Biochemist: The target is a DUF2188 domain-containing protein from Saccharopolyspora.

Target sequence: MAERHVVRDHAEGTWKVVDASTGKTESRTRTQAGAIAEAADKARRTGGGDVVIHGFDGEVNEKRTVAPAT

Starting minibinder: MSKDEVFRKIAELLKNGEEEKVKALILKEKEENGYDIGHFLDIVYRLRKAGRKDLARILLKIVKEIADELYPGSDDEEYDWLKKEIERLLKKLQ

In silico complex, binder last:
Amino acid sequence: MAERHVVRDHAEGTWKVVDASTGKTESRTRTQAGAIAEAADKARRTGGGDVVIHGFDGEVNEKRTVAPAT
Amino acid sequence: MSKDEVFRKIAELLKNGEEEKVKALILKEKEENGYDIGHFLDIVYRLRKAGRKDLARILLKIVKEIADELYPGSDDEEYDWLKKEIERLLKKLQ
Repeated sequence: MAERHVVRDHAEGTWKVVDASTGKTESRTRTQAGAIAEAADKARRTGGGDVVIHGFDGEVNEKRTVAPAT
Repeated sequence: MSKDEVFRKIAELLKNGEEEKVKALILKEKEENGYDIGHFLDIVYRLRKAGRKDLARILLKIVKEIADELYPGSDDEEYDWLKKEIERLLKKLQ
């Protein structure tokens, strides 16, 4: 079951998509909306999964379940 | 100014109660160096992690004031999200 986190990188001033299973950063974007879109796209292309969206304080604001691409 | 220099100056001004100078500095750095609101929210985060929740709250209120002045009635999706996030953070710092 895939799970990705959208988190703020405070030092770099960017948003990043992190694979929960590996801890690796899969992409970086200037905006949170961009990171959410990238995380959702990756989830759709890899069989679906959850996108966990964090706020500026690091707390989870939202969790979205993304259906796989048909 | 570098991000660390901006952080130190804002912290100094906040400690001295110079809130109008903090607002002026933020506007100047946004205009001259292209910092967006997110960079100043990163400073709010740094102040909180440094144990200065009191200064973080004051800065966040200033950042909210600036965001409201710069983006009145904006249809920008990122701005709408930013306003909601600032309000959420303000409630947590009360």

Structural biologist: Every structure and outcome here is computed, and none is measured.

Biochemist: Imagine the starting binder with L41G and R88H. How would its affinity compare?

Structural biologist: Predicted affinity is far lower. In helix 3, glycine removes the side chain resting on target F56. In helix 5, histidine replaces an arginine that pairs with target D57 and hydrogen-bonds to N61. No reliable complex emerges, and the start remains the running best.

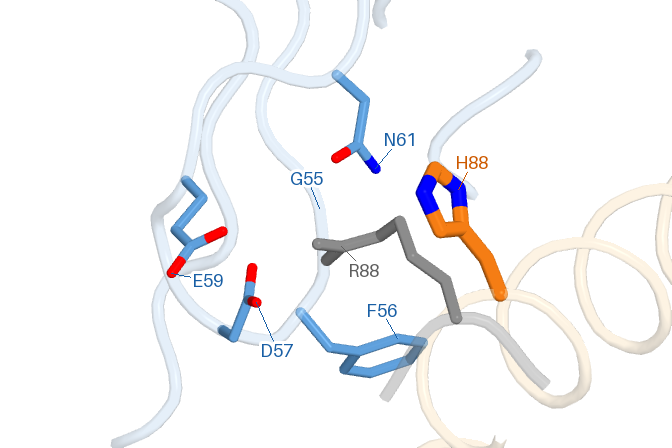
R88H near target F56, D57 and N61, with the old side chain gray, the new one orange and target residues blue. The close-ups each come from a single predicted structure, whose polar contacts are dashed; only those that persist from model to model count as bonds in the text.

Biochemist: Are K3V, G38R and D42W likely to reinforce the interaction?

Structural biologist: No, they are predicted to undermine it severely. Binder K3 hydrogen-bonds to the backbone of target E12, G38 uses its backbone to bond with target R8, and D42 engages target R8 and H10. The new arrangement is uncertain, but losing an acid and adding positive charge beside R8 plausibly hurts.

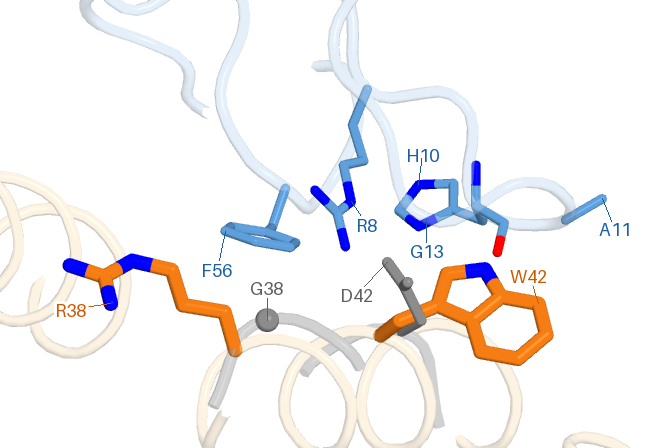
D42W and G38R, overlaid on the earlier pose, near target R8, H10 and F56.

Biochemist: Would you anticipate weaker binding with L41F, R48P and E85Q?

Structural biologist: Yes, much weaker binding is predicted, with no dependable placement. Binder L41 and E85 both normally touch target F56. Binder R48 only grazes target D57, but proline there could distort helix 3.

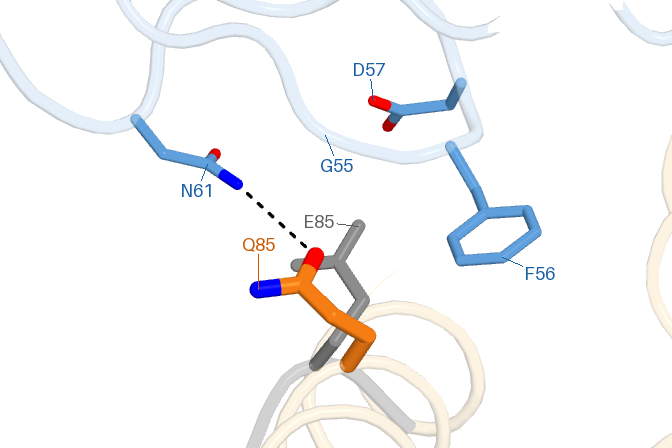
E85Q beside target G55, F56, D57 and N61.

Biochemist: Judge the candidate with G38N, Y45W and L90M: does binding drop?

Structural biologist: No, predicted binding climbs, making this the running best. Binder N38 adds an amide that hydrogen-bonds to target W15 and rests against F56, replacing glycine's backbone bond to R8. Binder W45 covers target H10 and D57 as tyrosine does, with a broader ring system, while position 90 still makes no lasting contact. Binder E78 also gains a salt bridge to target R30, and W81 reaches target A33 and I53. No single mutation can take the credit.

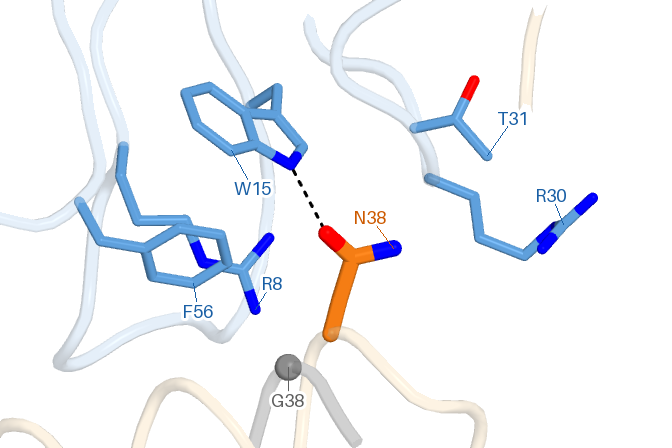
G38N among target R8, W15 and F56.

Biochemist: Explain what K30A, H39P and L41G do to binding.

Structural biologist: They greatly impair predicted binding, leaving the complex unresolved. Binder K30 and H39 have little contact to lose, but L41 leans on target F56. Glycine removes that side chain and, along with proline, probably destabilizes helix 3.

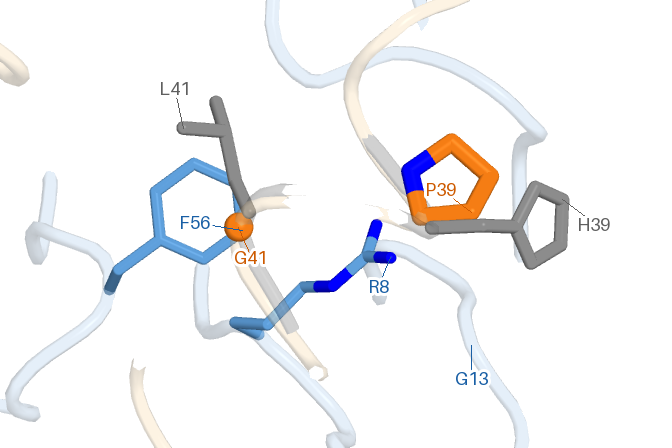
L41G and H39P near target R8, G13 and F56.

Biochemist: Picture the running best with N38F, W81D and R88K. How does affinity compare?

Structural biologist: It is computed to be far lower, and the binder shifts. Its F38 touches target F56 but lacks the bond to W15, and K88 gives up arginine's contact with target N61. Binder D81 loses tryptophan's hold on target A33, I36 and I53, a nonpolar patch ill suited to a small acid.

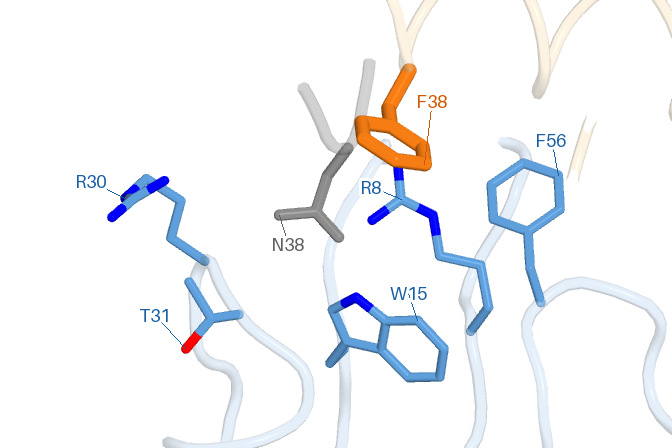
N38F beside target R8, W15 and F56.

Biochemist: Is the interaction likely to be strengthened by L41V, W81V and K92Y?

Structural biologist: No, it is predicted to weaken greatly. Binder V41 still meets target F56, but V81 touches target Q32 and A33 without reaching I36 or I53. Neutral Y92 forfeits lysine's salt bridges to target D57 and E59. Both reach and charge may matter.

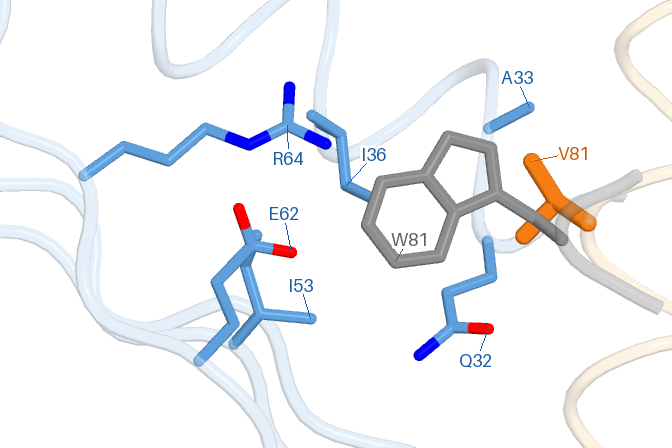
W81V facing target Q32, A33, I36 and I53.

Biochemist: Should we expect the N38S, R88E and L89K candidate to bind less well?

Structural biologist: Yes, far less well in the prediction. Binder S38 bonds to target R8 instead of W15, and E88 loses contact with target N61. Binder K89 keeps the contact with target F56 and pairs with D57, but that apparently cannot compensate.

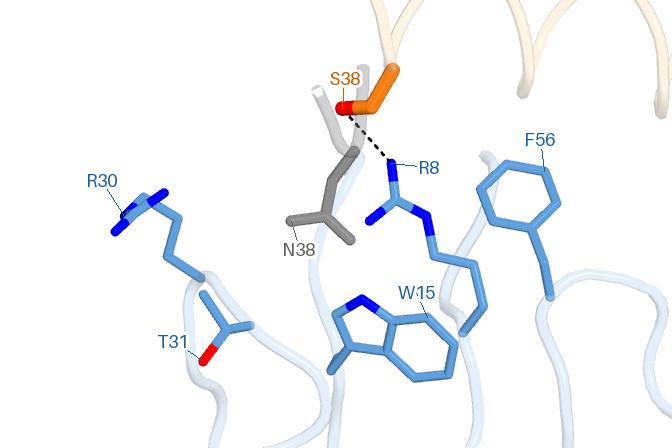
N38S near target R8, W15 and F56.

Biochemist: Assess E85A with L89W: does binding fall?

Structural biologist: Yes, modelled binding falls steeply. Binder A85 loses glutamate's packing and its hydrogen bonds to target N61 and the F56 backbone. The bulkier W89 touches target D57 as well as F56, while the bond from binder N38 to target W15 disappears.

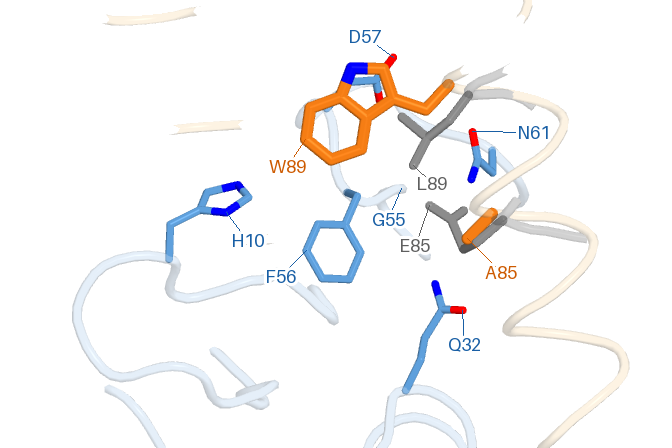
E85A and L89W around target F56, D57 and N61.

Biochemist: What do D42N, E78Y and L89F do to binding?

Structural biologist: They are predicted to impair it badly. Binder D42 and E78 lose the charges that pair with target R8 and R30, and position 89 grows beside target F56. Lost attraction is a reasonable explanation, though there is no trustworthy complex to inspect.

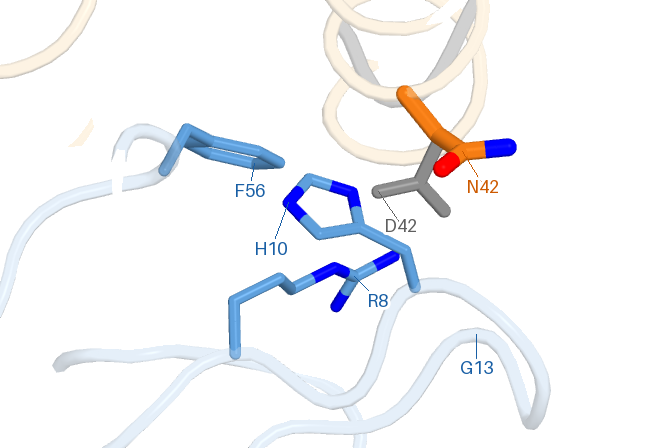
D42N, superimposed on the earlier pose, near target R8 and H10.

Biochemist: Suppose only K3S, H39Q and R88Y change. Where does affinity land?

Structural biologist: Far below the running best, by prediction. Binder S3 loses lysine's bond to the target H10 backbone, Q39 settles against target G13, and Y88 meets target D57 instead of N61. Binder N38 also lets go of target W15 and F56, so some harm may be indirect.

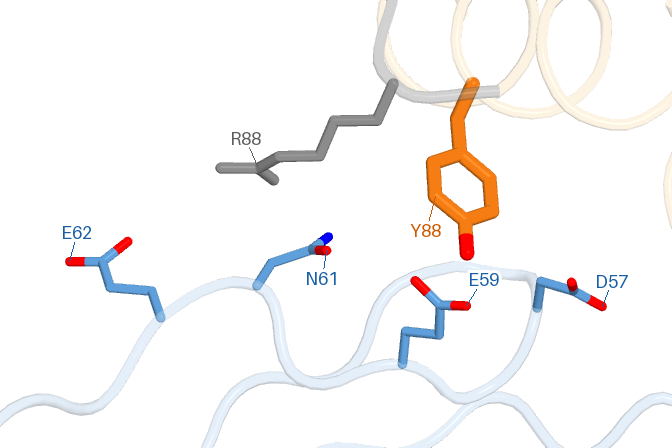
R88Y near target D57, E59 and N61.

Biochemist: Might L41P, W45Y and E85S reinforce the interaction?

Structural biologist: No, a large loss is predicted, without a credible binding geometry. Proline replaces the leucine against target F56 and may disrupt helix 3. That confounds the effects of restoring tyrosine beside target H10 and shortening the side chain that bonds to target N61.

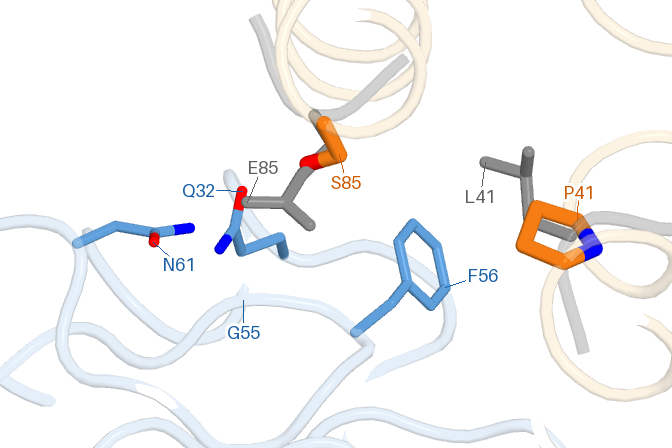
E85S and L41P around target G55, F56 and N61.

Biochemist: Would you anticipate poorer binding from N38I and K92R?

Structural biologist: Yes, much poorer binding is expected. Binder R92 preserves the salt bridges to target D57 and E59. Binder I38 lies against target R8 and F56, but its side chain cannot hydrogen-bond to W15, and binder W81 slips off target A33 and I36. Position 38 is my suspect, though it is not isolated.

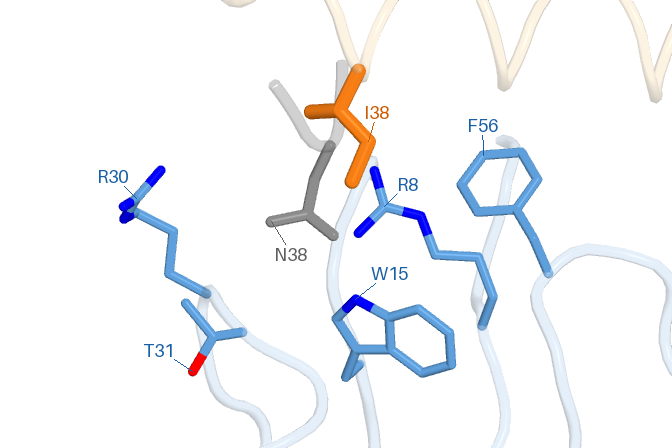
N38I among target R8, W15 and F56.

Biochemist: Judge W45T, E78Y and R88S: does binding decline?

Structural biologist: Yes, predicted binding declines sharply, and the binder's placement is unclear. The mutations remove the ring over target H10 and D57, the acid paired with R30, and the long side chain reaching N61. Any of these could contribute.

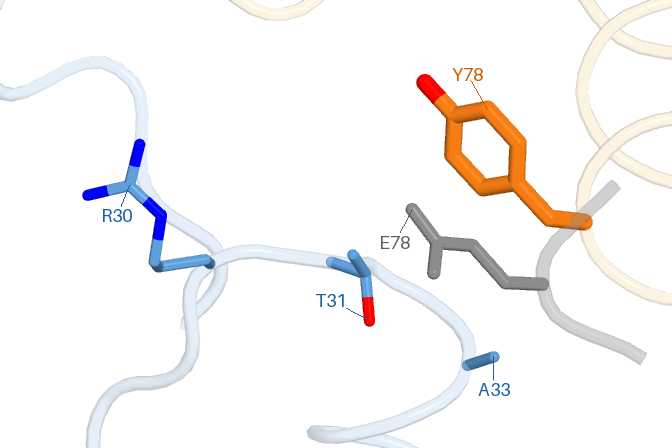
E78Y beside target R30, T31 and A33.

Biochemist: Explain the effect of E85S with R88H.

Structural biologist: They enhance predicted binding and join the running best. Binder S85 gives up glutamate's hydrogen bonds but still touches target F56. Binder H88 stays against target N61 and adds a hydrogen bond to D57. Removing an acid near D57 may ease repulsion, although the E85A candidate shows that this does not guarantee a gain. Both mutations also appear in losing candidates with glycine or proline at binder position 41, which casts suspicion on those replacements.

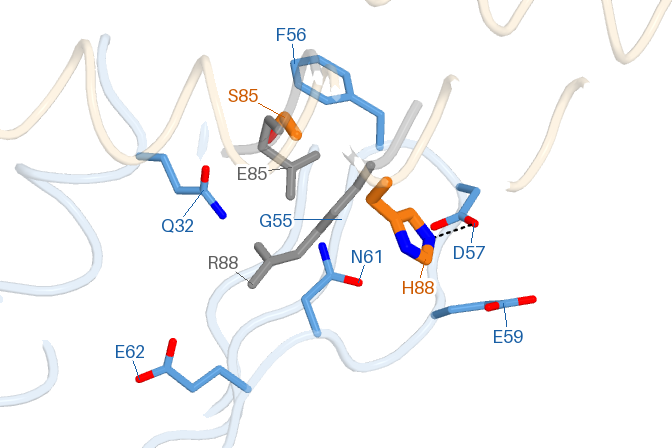
E85S and R88H near target F56, D57 and N61.

Biochemist: Imagine adding N38L, W45N and E78S. How would affinity compare?

Structural biologist: Computed affinity is far lower, with no convincing complex. Leucine lacks the amide that bonds to target W15, and asparagine offers less surface to H10 and D57. Serine is probably too short to keep glutamate's bonds to the backbone of target Q32 and A33.

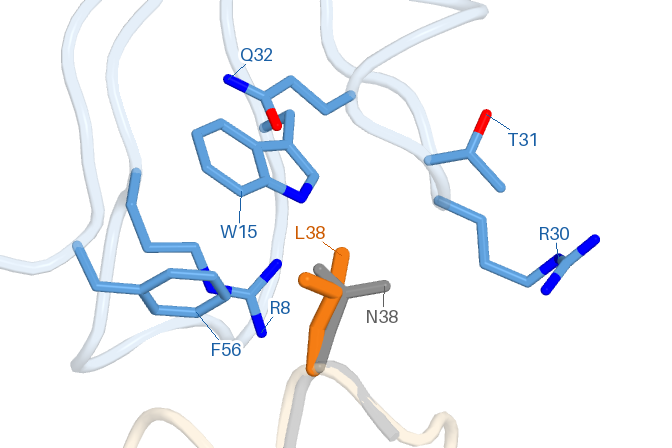
N38L, placed on the earlier pose, near target R8, W15 and F56.

Biochemist: Are binder mutations R8K, A67Q and D68E likely to reinforce the interaction?

Structural biologist: Yes, it is predicted to strengthen, and they are kept. These positions in helices 1 and 4 have no persistent target contact before or after. Binder N38 loses its packing against target W15 while keeping the hydrogen bond, and binder W81 leaves target R64. The contacts do not explain the gain.

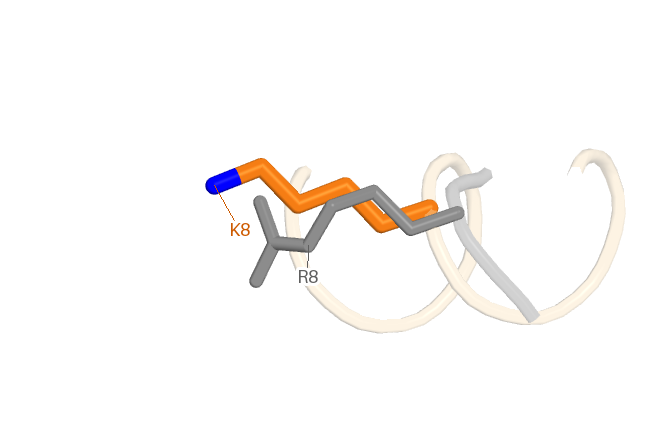
Binder R8K, with no target residue close enough to draw.

Biochemist: Which design is best overall?

Structural biologist: That candidate, predicted to bind far better than the start. It carries R8K, G38N, Y45W, A67Q, D68E, E85S, R88H and L90M.

Final sequence: MSKDEVFKKIAELLKNGEEEKVKALILKEKEENGYDINHFLDIVWRLRKAGRKDLARILLKIVKEIQEELYPGSDDEEYDWLKKSIEHLMKKLQ

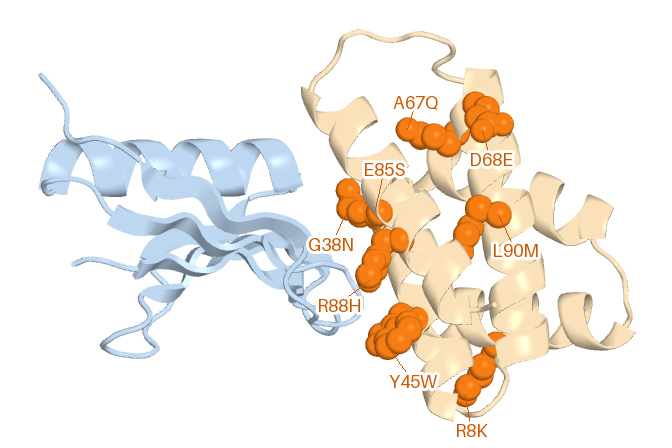
The final complex, with the target pale blue, the binder pale orange and side chains differing from the start as orange spheres.

Biochemist: What does this target want from a binder?

Structural biologist: The predictions favor surrounding target F56 with binder N38, L41, S85 and L89. On helix 3, they favor an amide at 38 for target W15, an acid at 42 for target R8 and H10, and a broad aromatic at 45 over target H10 and D57.

On helix 5, they favor glutamate at 78 for the backbone of target Q32 and A33, and tryptophan at 81 for target A33, I36 and I53. Serine at 85 goes well with histidine at 88, which bonds to target D57, while a positive charge at 92 complements target D57 and E59.

They disfavor proline within helix 3, glycine at 41, nonpolar replacements at 38, small residues at 45 or 81, and removal of the acids at 42 and 78. Because the mutations come in groups, each individual preference remains an inference.